# Nanobody variants against the KH-like domain of Der

The target was the KH-like domain of the GTPase Der from Hahella chejuensis.

Target sequence: AKWSTNQLTTLLEDAVSQHQPPMVNGRRIKLRYAHQGGSNPPLIIVHGNQTDALPNSYKRYLENTFRKVLKVVGTPIRFEFRSGE

Starting nanobody, numbered sequentially along the chain: QLQLVESGGGLVQAGGSLRLSCTASGSTFAMGWFRQGPGKEREFVAVILVRSSSTYYVDSVKGRFTISRDNAKNTLYLQMNSLKSEDTAVYYCAAIENGPGVIMYWGKGTRVTVSS

Folding the sequences together gives this model.
Amino acid sequence: AKWSTNQLTTLLEDAVSQHQPPMVNGRRIKLRYAHQGGSNPPLIIVHGNQTDALPNSYKRYLENTFRKVLKVVGTPIRFEFRSGE
Amino acid sequence: QLQLVESGGGLVQAGGSLRLSCTASGSTFAMGWFRQGPGKEREFVAVILVRSSSTYYVDSVKGRFTISRDNAKNTLYLQMNSLKSEDTAVYYCAAIENGPGVIMYWGKGTRVTVSS
Repeated sequence: AKWSTNQLTTLLEDAVSQHQPPMVNGRRIKLRYAHQGGSNPPLIIVHGNQTDALPNSYKRYLENTFRKVLKVVGTPIRFEFRSGE
Repeated sequence: QLQLVESGGGLVQAGGSLRLSCTASGSTFAMGWFRQGPGKEREFVAVILVRSSSTYYVDSVKGRFTISRDNAKNTLYLQMNSLKSEDTAVYYCAAIENGPGVIMYWGKGTRVTVSS
């Protein structure tokens, strides 16, 4: 399956709006956009700042949200969280 | 406890149309449709995000099925056009409630039979 950057970023924005990332070191972690980086199995890449500081519970929240929306049950989807300028 | 009530299933000839409805008792993050055909596993059909109205479909229904939602009524629709015999299935309404845990709720299903 393939998803556009717009579709994935919109899903990211909705998920963040529902439950925002925490503050770390006095700064809110910002997640900027998401895109598909591969397709067998699908790889979803989430870009932002301070993504290595995201709690595992928040990463799991995003991953479970994407999985339930995009591939409902049992289909593997891989995720990467990248920081960049 | 979120409740989902489906309606609109029935018998239809190939090439015909049906509209499924599902009313939710509360707000959700996303709502969607799944189906289970005879002897098959339950499969994803379509999902809509409540906040953005962004939609996602399985490839086999793109261009034929349209998912939509009336936010005021908490009602989900699936307009199914150009129906084929392979669309025969029990169709389940589903809802995703997002919070600390991501929870999936299911309706009881409504049967769609497409005769050739």

All structures were predicted, and every binding outcome was computed from them rather than measured.

## Contacts along the target's helices

Trial 1 changed R to N at position 51, Y to Q at position 56 and V to Q at position 102. When these substitutions were modeled, the complex was destabilized, so the starting design remained the baseline. Binder R51 had made a salt bridge with target D14 and a hydrogen bond to S17, whereas the shorter, neutral asparagine only grazed them. Binder Q56 gave up most of the tyrosine's packing against target Q7, V69 and L70. These losses probably outweighed the new hydrogen bonds from binder Q102 to target Y61, T65 and K68.

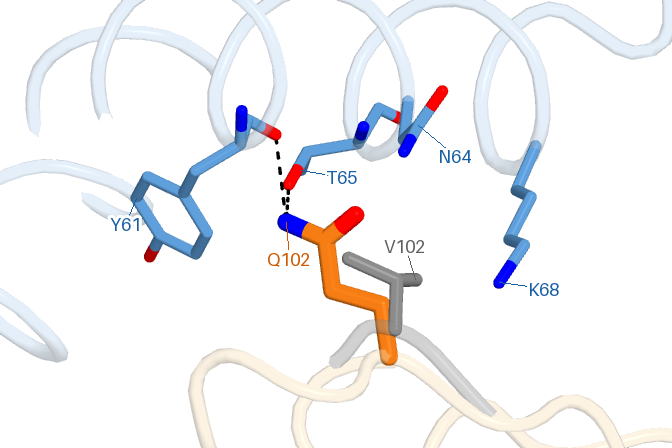
V to Q at position 102, with the old side chain gray, the new one orange and target Y61, N64, T65 and K68 blue. In every panel, a dashed line is a polar contact in that particular model; a bond that most other predictions lack is treated as absent in the text.

In trial 2 the binder was modified through R to H at position 51, Y to H at position 56 and I to W at position 103, and its predicted affinity fell. Binder H51 still lay against target D14, but without the salt bridge. Binder H56 reached target W3 and hydrogen-bonded to Q7, yet left the hydrophobic V69 and L70. The tryptophan, like the isoleucine before it, hardly met the target, so the histidines seemed the likelier cause.

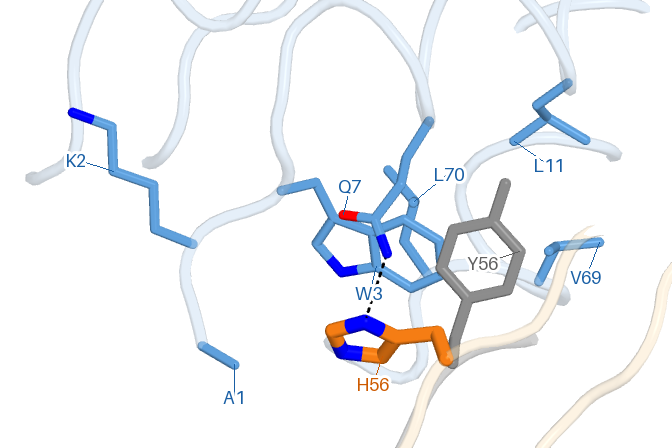
Y to H at position 56, with target residues including W3, Q7, V69 and L70.

The short version for trial 3, F to N at position 29, R to K at position 51 and V to N at position 102: likely much worse binding. The binder could not be placed reliably, leaving no new contacts to read. Binder F29 had covered target L11, D14, A15, T65 and V69, a largely nonpolar patch that a small amide would probably fill poorly, though that substitution was not tested alone.

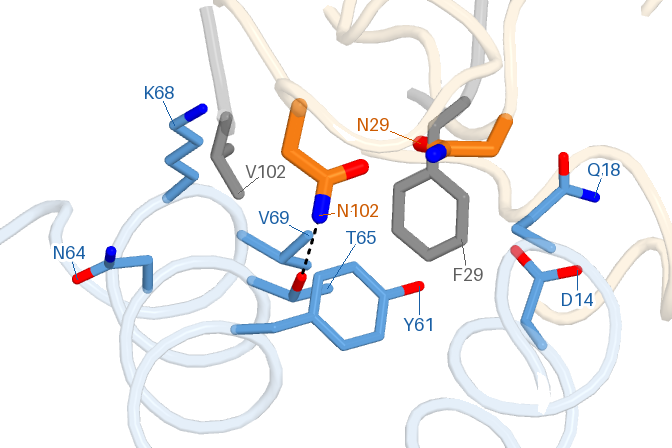
F to N at position 29 and V to N at position 102, with target residues including D14, Q18, T65 and K68.

## The binder's long loop, from target H19 to K68

When P to I at position 100 was modeled in trial 4, the complex was stabilized, and this variant became the baseline. The proline had made no consistent contact, while the isoleucine rested against target H19. Next door, the backbone of binder G99 gained a hydrogen bond to target Q18, although binder N98 lost contacts with target Q18 and Y61. The benefit plausibly came from seating this loop against the target's Q18 and H19.

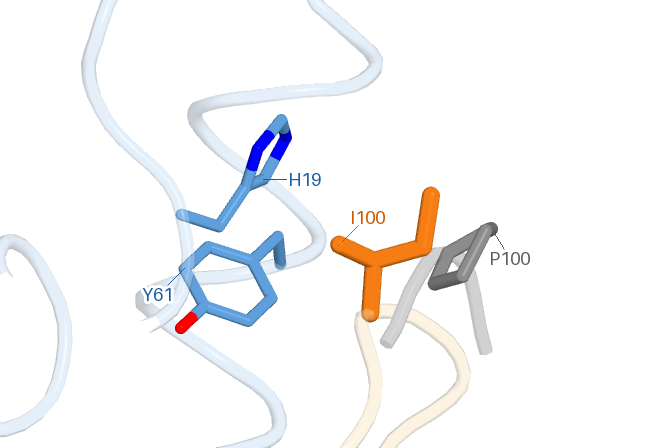
P to I at position 100, with target H19 and Y61.

Trial 5 altered the binder through I to W at position 96, and its predicted affinity fell sharply. The tryptophan kept the packing against target K68 and added a hydrogen bond to its backbone. Elsewhere, however, binder R51 lost its salt bridge to target D14. The bulky ring may have shifted the binder enough to break that charge pair.

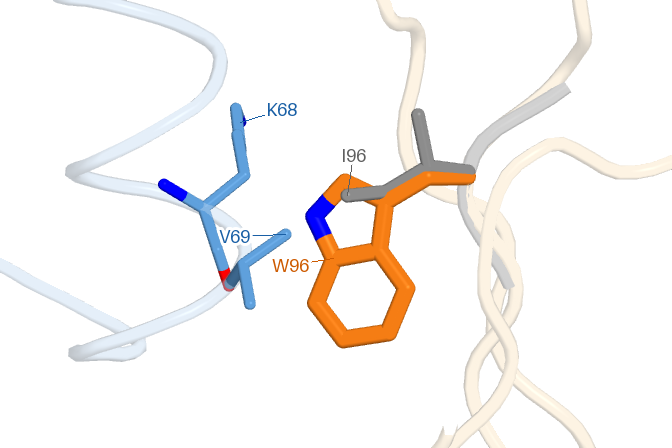
I to W at position 96, with target K68 and V69.

## The surfaces around target D14 and Q18

For trial 6, S to N at position 52, Y to F at position 56 and V to Q at position 102, the verdict was likely worse binding. Binder N52 kept a hydrogen bond to target D14, and binder Q102 gained one to target T65 while leaving N64. Phenylalanine preserved the tyrosine's packing but, lacking the hydroxyl, lost the bond to the backbone of target Q7. Binder R51 also lost its bond to target S17. Either missing bond could have contributed.

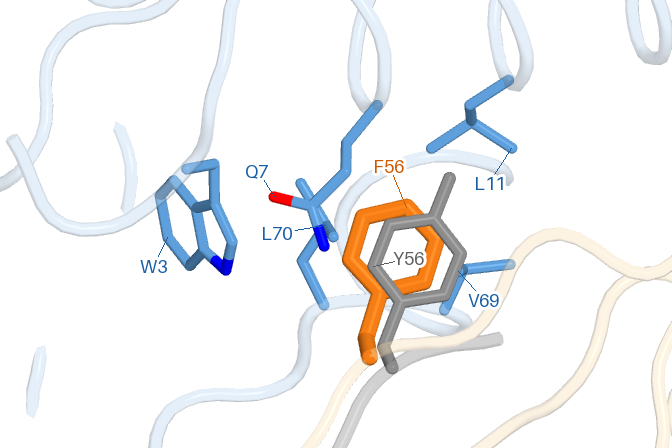
Y to F at position 56, with target W3, Q7, L11, V69 and L70.

Trial 7 combined S to G at position 54, I to L at position 96 and I to F at position 100, and the modeled complex was destabilized. Position 54 still only brushed target T10, the leucine still met target K68, and the phenylalanine held target H19 with an added backbone hydrogen bond. The contacts did not explain the decline.

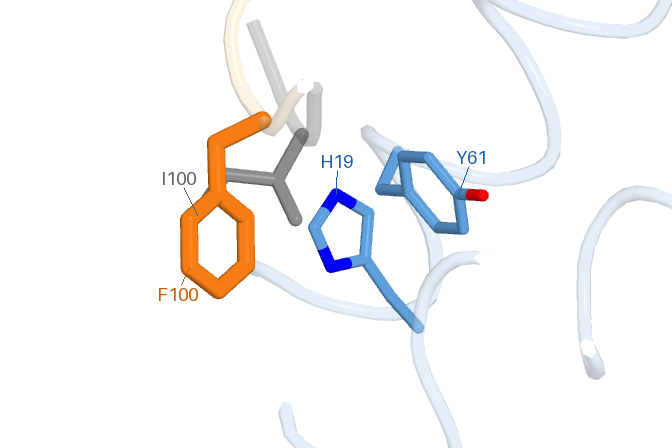
I to F at position 100, with target H19 and Y61.

With S to Y at position 52 in trial 8, predicted affinity dropped steeply. The serine had hydrogen-bonded to target D14, and with tyrosine no dependable binding arrangement emerged. As this was the only substitution, and asparagine had been accommodated there, the site probably lacked room for a large ring.

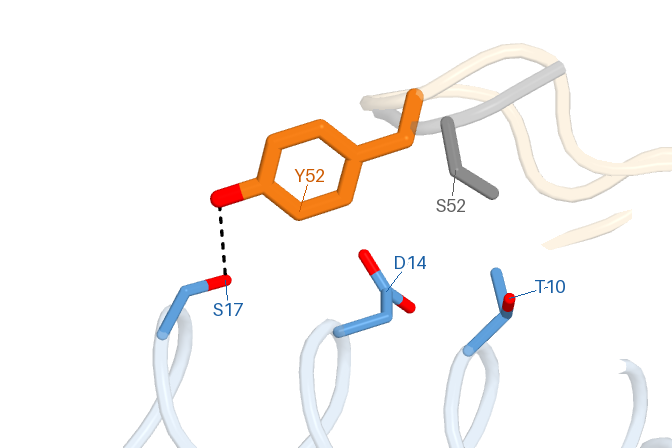
S to Y at position 52, with target T10, D14 and S17.

In brief, trial 9, with S to N at position 52, Y to V at position 56 and G to L at position 99, likely gave far worse binding. The complex was too uncertain to interpret. Valine could not supply the tyrosine's ring or hydroxyl, and leucine may have strained the loop where binder G99 had bonded to target Q18, but the effects could not be separated.

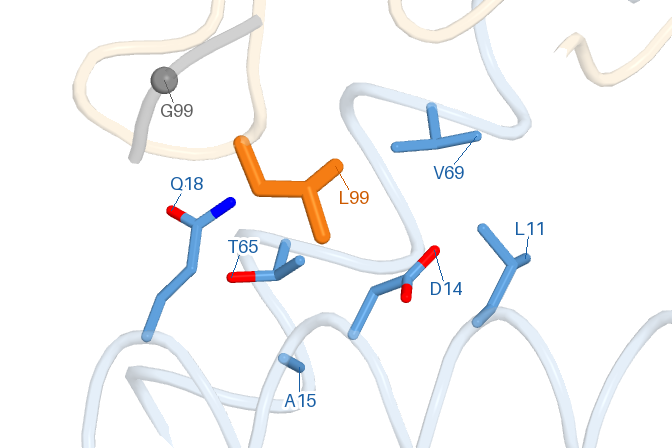
G to L at position 99, with the old binder laid onto the new pose and target residues including L11, D14, Q18 and V69.

## The edge near target K68 and K71

When trial 10 was modeled, with A to M at position 30, G to Y at position 99 and M to D at position 104, the complex was severely destabilized. No trustworthy placement was found. Binder A30 and M104 had only skimmed target V69 and K68, respectively. Both trials that enlarged binder G99 ended this way, suggesting a need for glycine's size or flexibility, though each carried other substitutions.

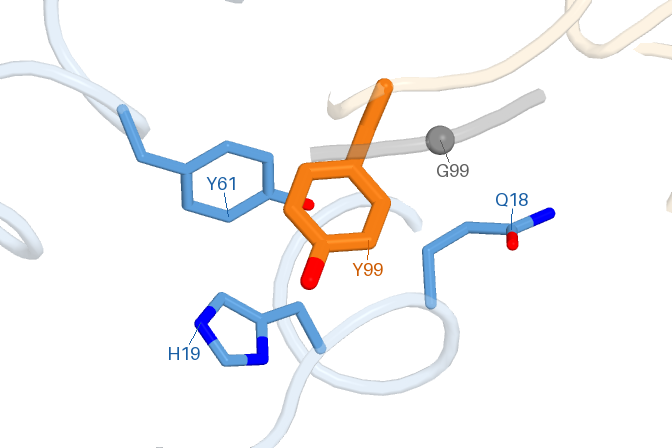
G to Y at position 99, with target Q18, H19 and Y61.

In trial 11 the binder was modified through I to L at position 96, N to T at position 98 and M to E at position 104, and its predicted affinity rose. All three entered the baseline. Position 96 still packed against target K68, and position 98 remained marginal at target Q18. The glutamate, however, replaced a nearly idle methionine and formed a salt bridge with target K71. That charge pair was the most plausible explanation, although it was not isolated.

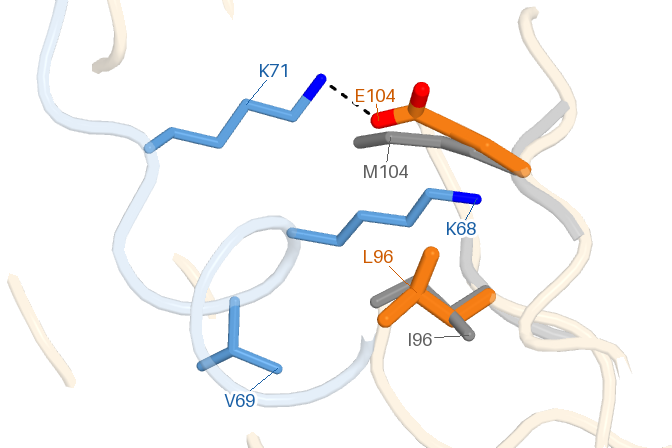
I to L at position 96 and M to E at position 104, with target K68, V69 and K71.

The short version for trial 12, L to I at position 96, I to P at position 100 and I to K at position 103: likely slightly better binding. This variant became the baseline. Binder I96 kept the contact with target K68, which binder K103 only just reached, and binder F44 gained packing against target K71. The restored proline now lay against target H19, as it had not at the start. The small gain could not be assigned to one substitution.

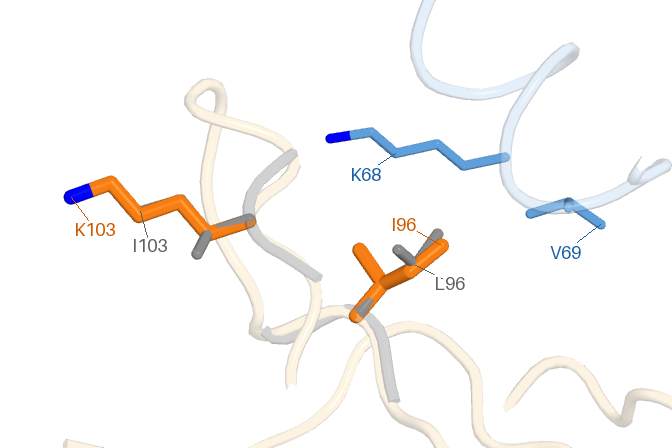
L to I at position 96 and I to K at position 103, with target K68 and V69.

## Around target H19 and L11

When P to I at position 100 was modeled again in trial 13, the complex was essentially unaffected, and proline stayed. Both residues packed against target H19. Isoleucine had perhaps helped earlier by supplying a missing contact, and had little to add once proline made it too.

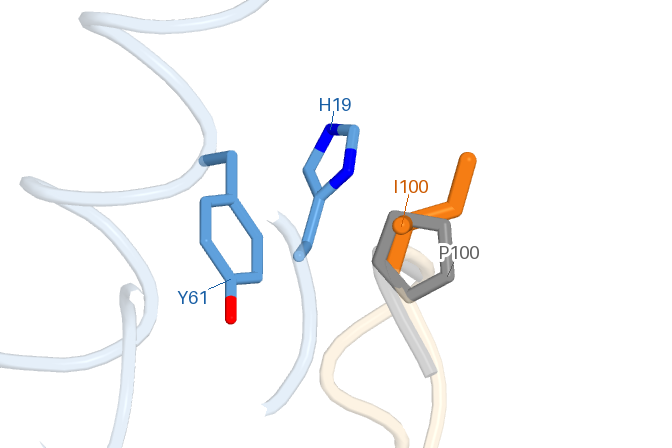
P to I at position 100, with target H19 and Y61.

Trial 14 changed E to D at position 97, and predicted affinity held about steady, leaving the baseline in place. Neither acidic side chain engaged the target consistently. Binder T98 gained contacts with target Q18 and H19 while binder F44, Y56 and G99 lost contacts, an apparently even trade.

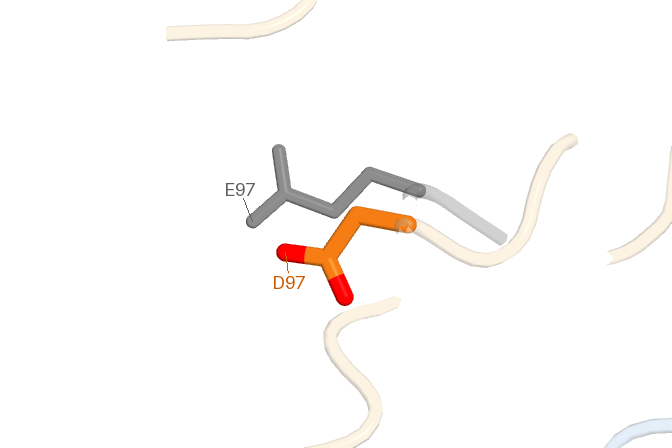
E to D at position 97, with no target residue near enough to draw.

For trial 15, L to H at position 49, T to S at position 55 and E to D at position 104, the verdict was likely much worse binding. The binder's position could not be established. Binder L49 had sat against target L11 and V69, a greasy surface probably ill suited to histidine, and the shorter aspartate may have struggled to reach target K71. Binder T55 had scarcely touched target Q7, making it a less obvious cause.

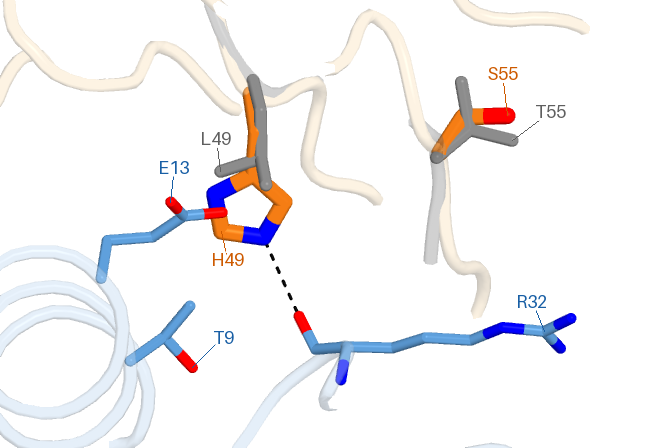
L to H at position 49 and T to S at position 55, with the old binder laid onto the new pose and target T9, E13 and R32.

## The whole interface

The best design was that of trial 12, with a confidently modeled interface and far better predicted binding than the start. Its net substitutions were N to T at position 98, I to K at position 103 and M to E at position 104.

Final sequence: QLQLVESGGGLVQAGGSLRLSCTASGSTFAMGWFRQGPGKEREFVAVILVRSSSTYYVDSVKGRFTISRDNAKNTLYLQMNSLKSEDTAVYYCAAIETGPGVKEYWGKGTRVTVSS

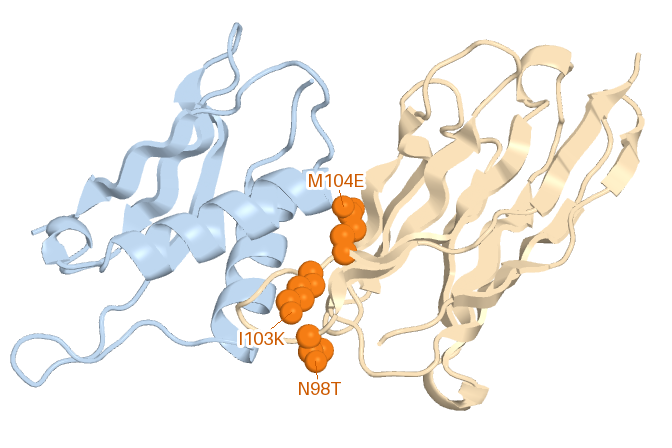
The final complex, with the target pale blue, the binder pale orange and side chains that differ from the start as orange spheres.

The predictions favored hydrophobic side chains at binder F29 and L49 over the patch around target L11, and a tyrosine at position 56 that both covered target V69 and L70 and bonded to the Q7 backbone. At target D14 they favored the long, positive binder R51 beside a small, polar S52. In the long loop, they favored an aliphatic residue at 96, glycine at 99, proline or isoleucine at 100 provided it reached target H19, valine at 102, and glutamate at 104 opposite target K71.

The clearest things to avoid were tyrosine at binder position 52 and tryptophan at 96, each very costly to predicted binding by itself. Polar residues at 29 or 49, replacements for R51 or Y56, bulk at 99 and aspartate at 104 were also disfavored, though only ever seen alongside other substitutions.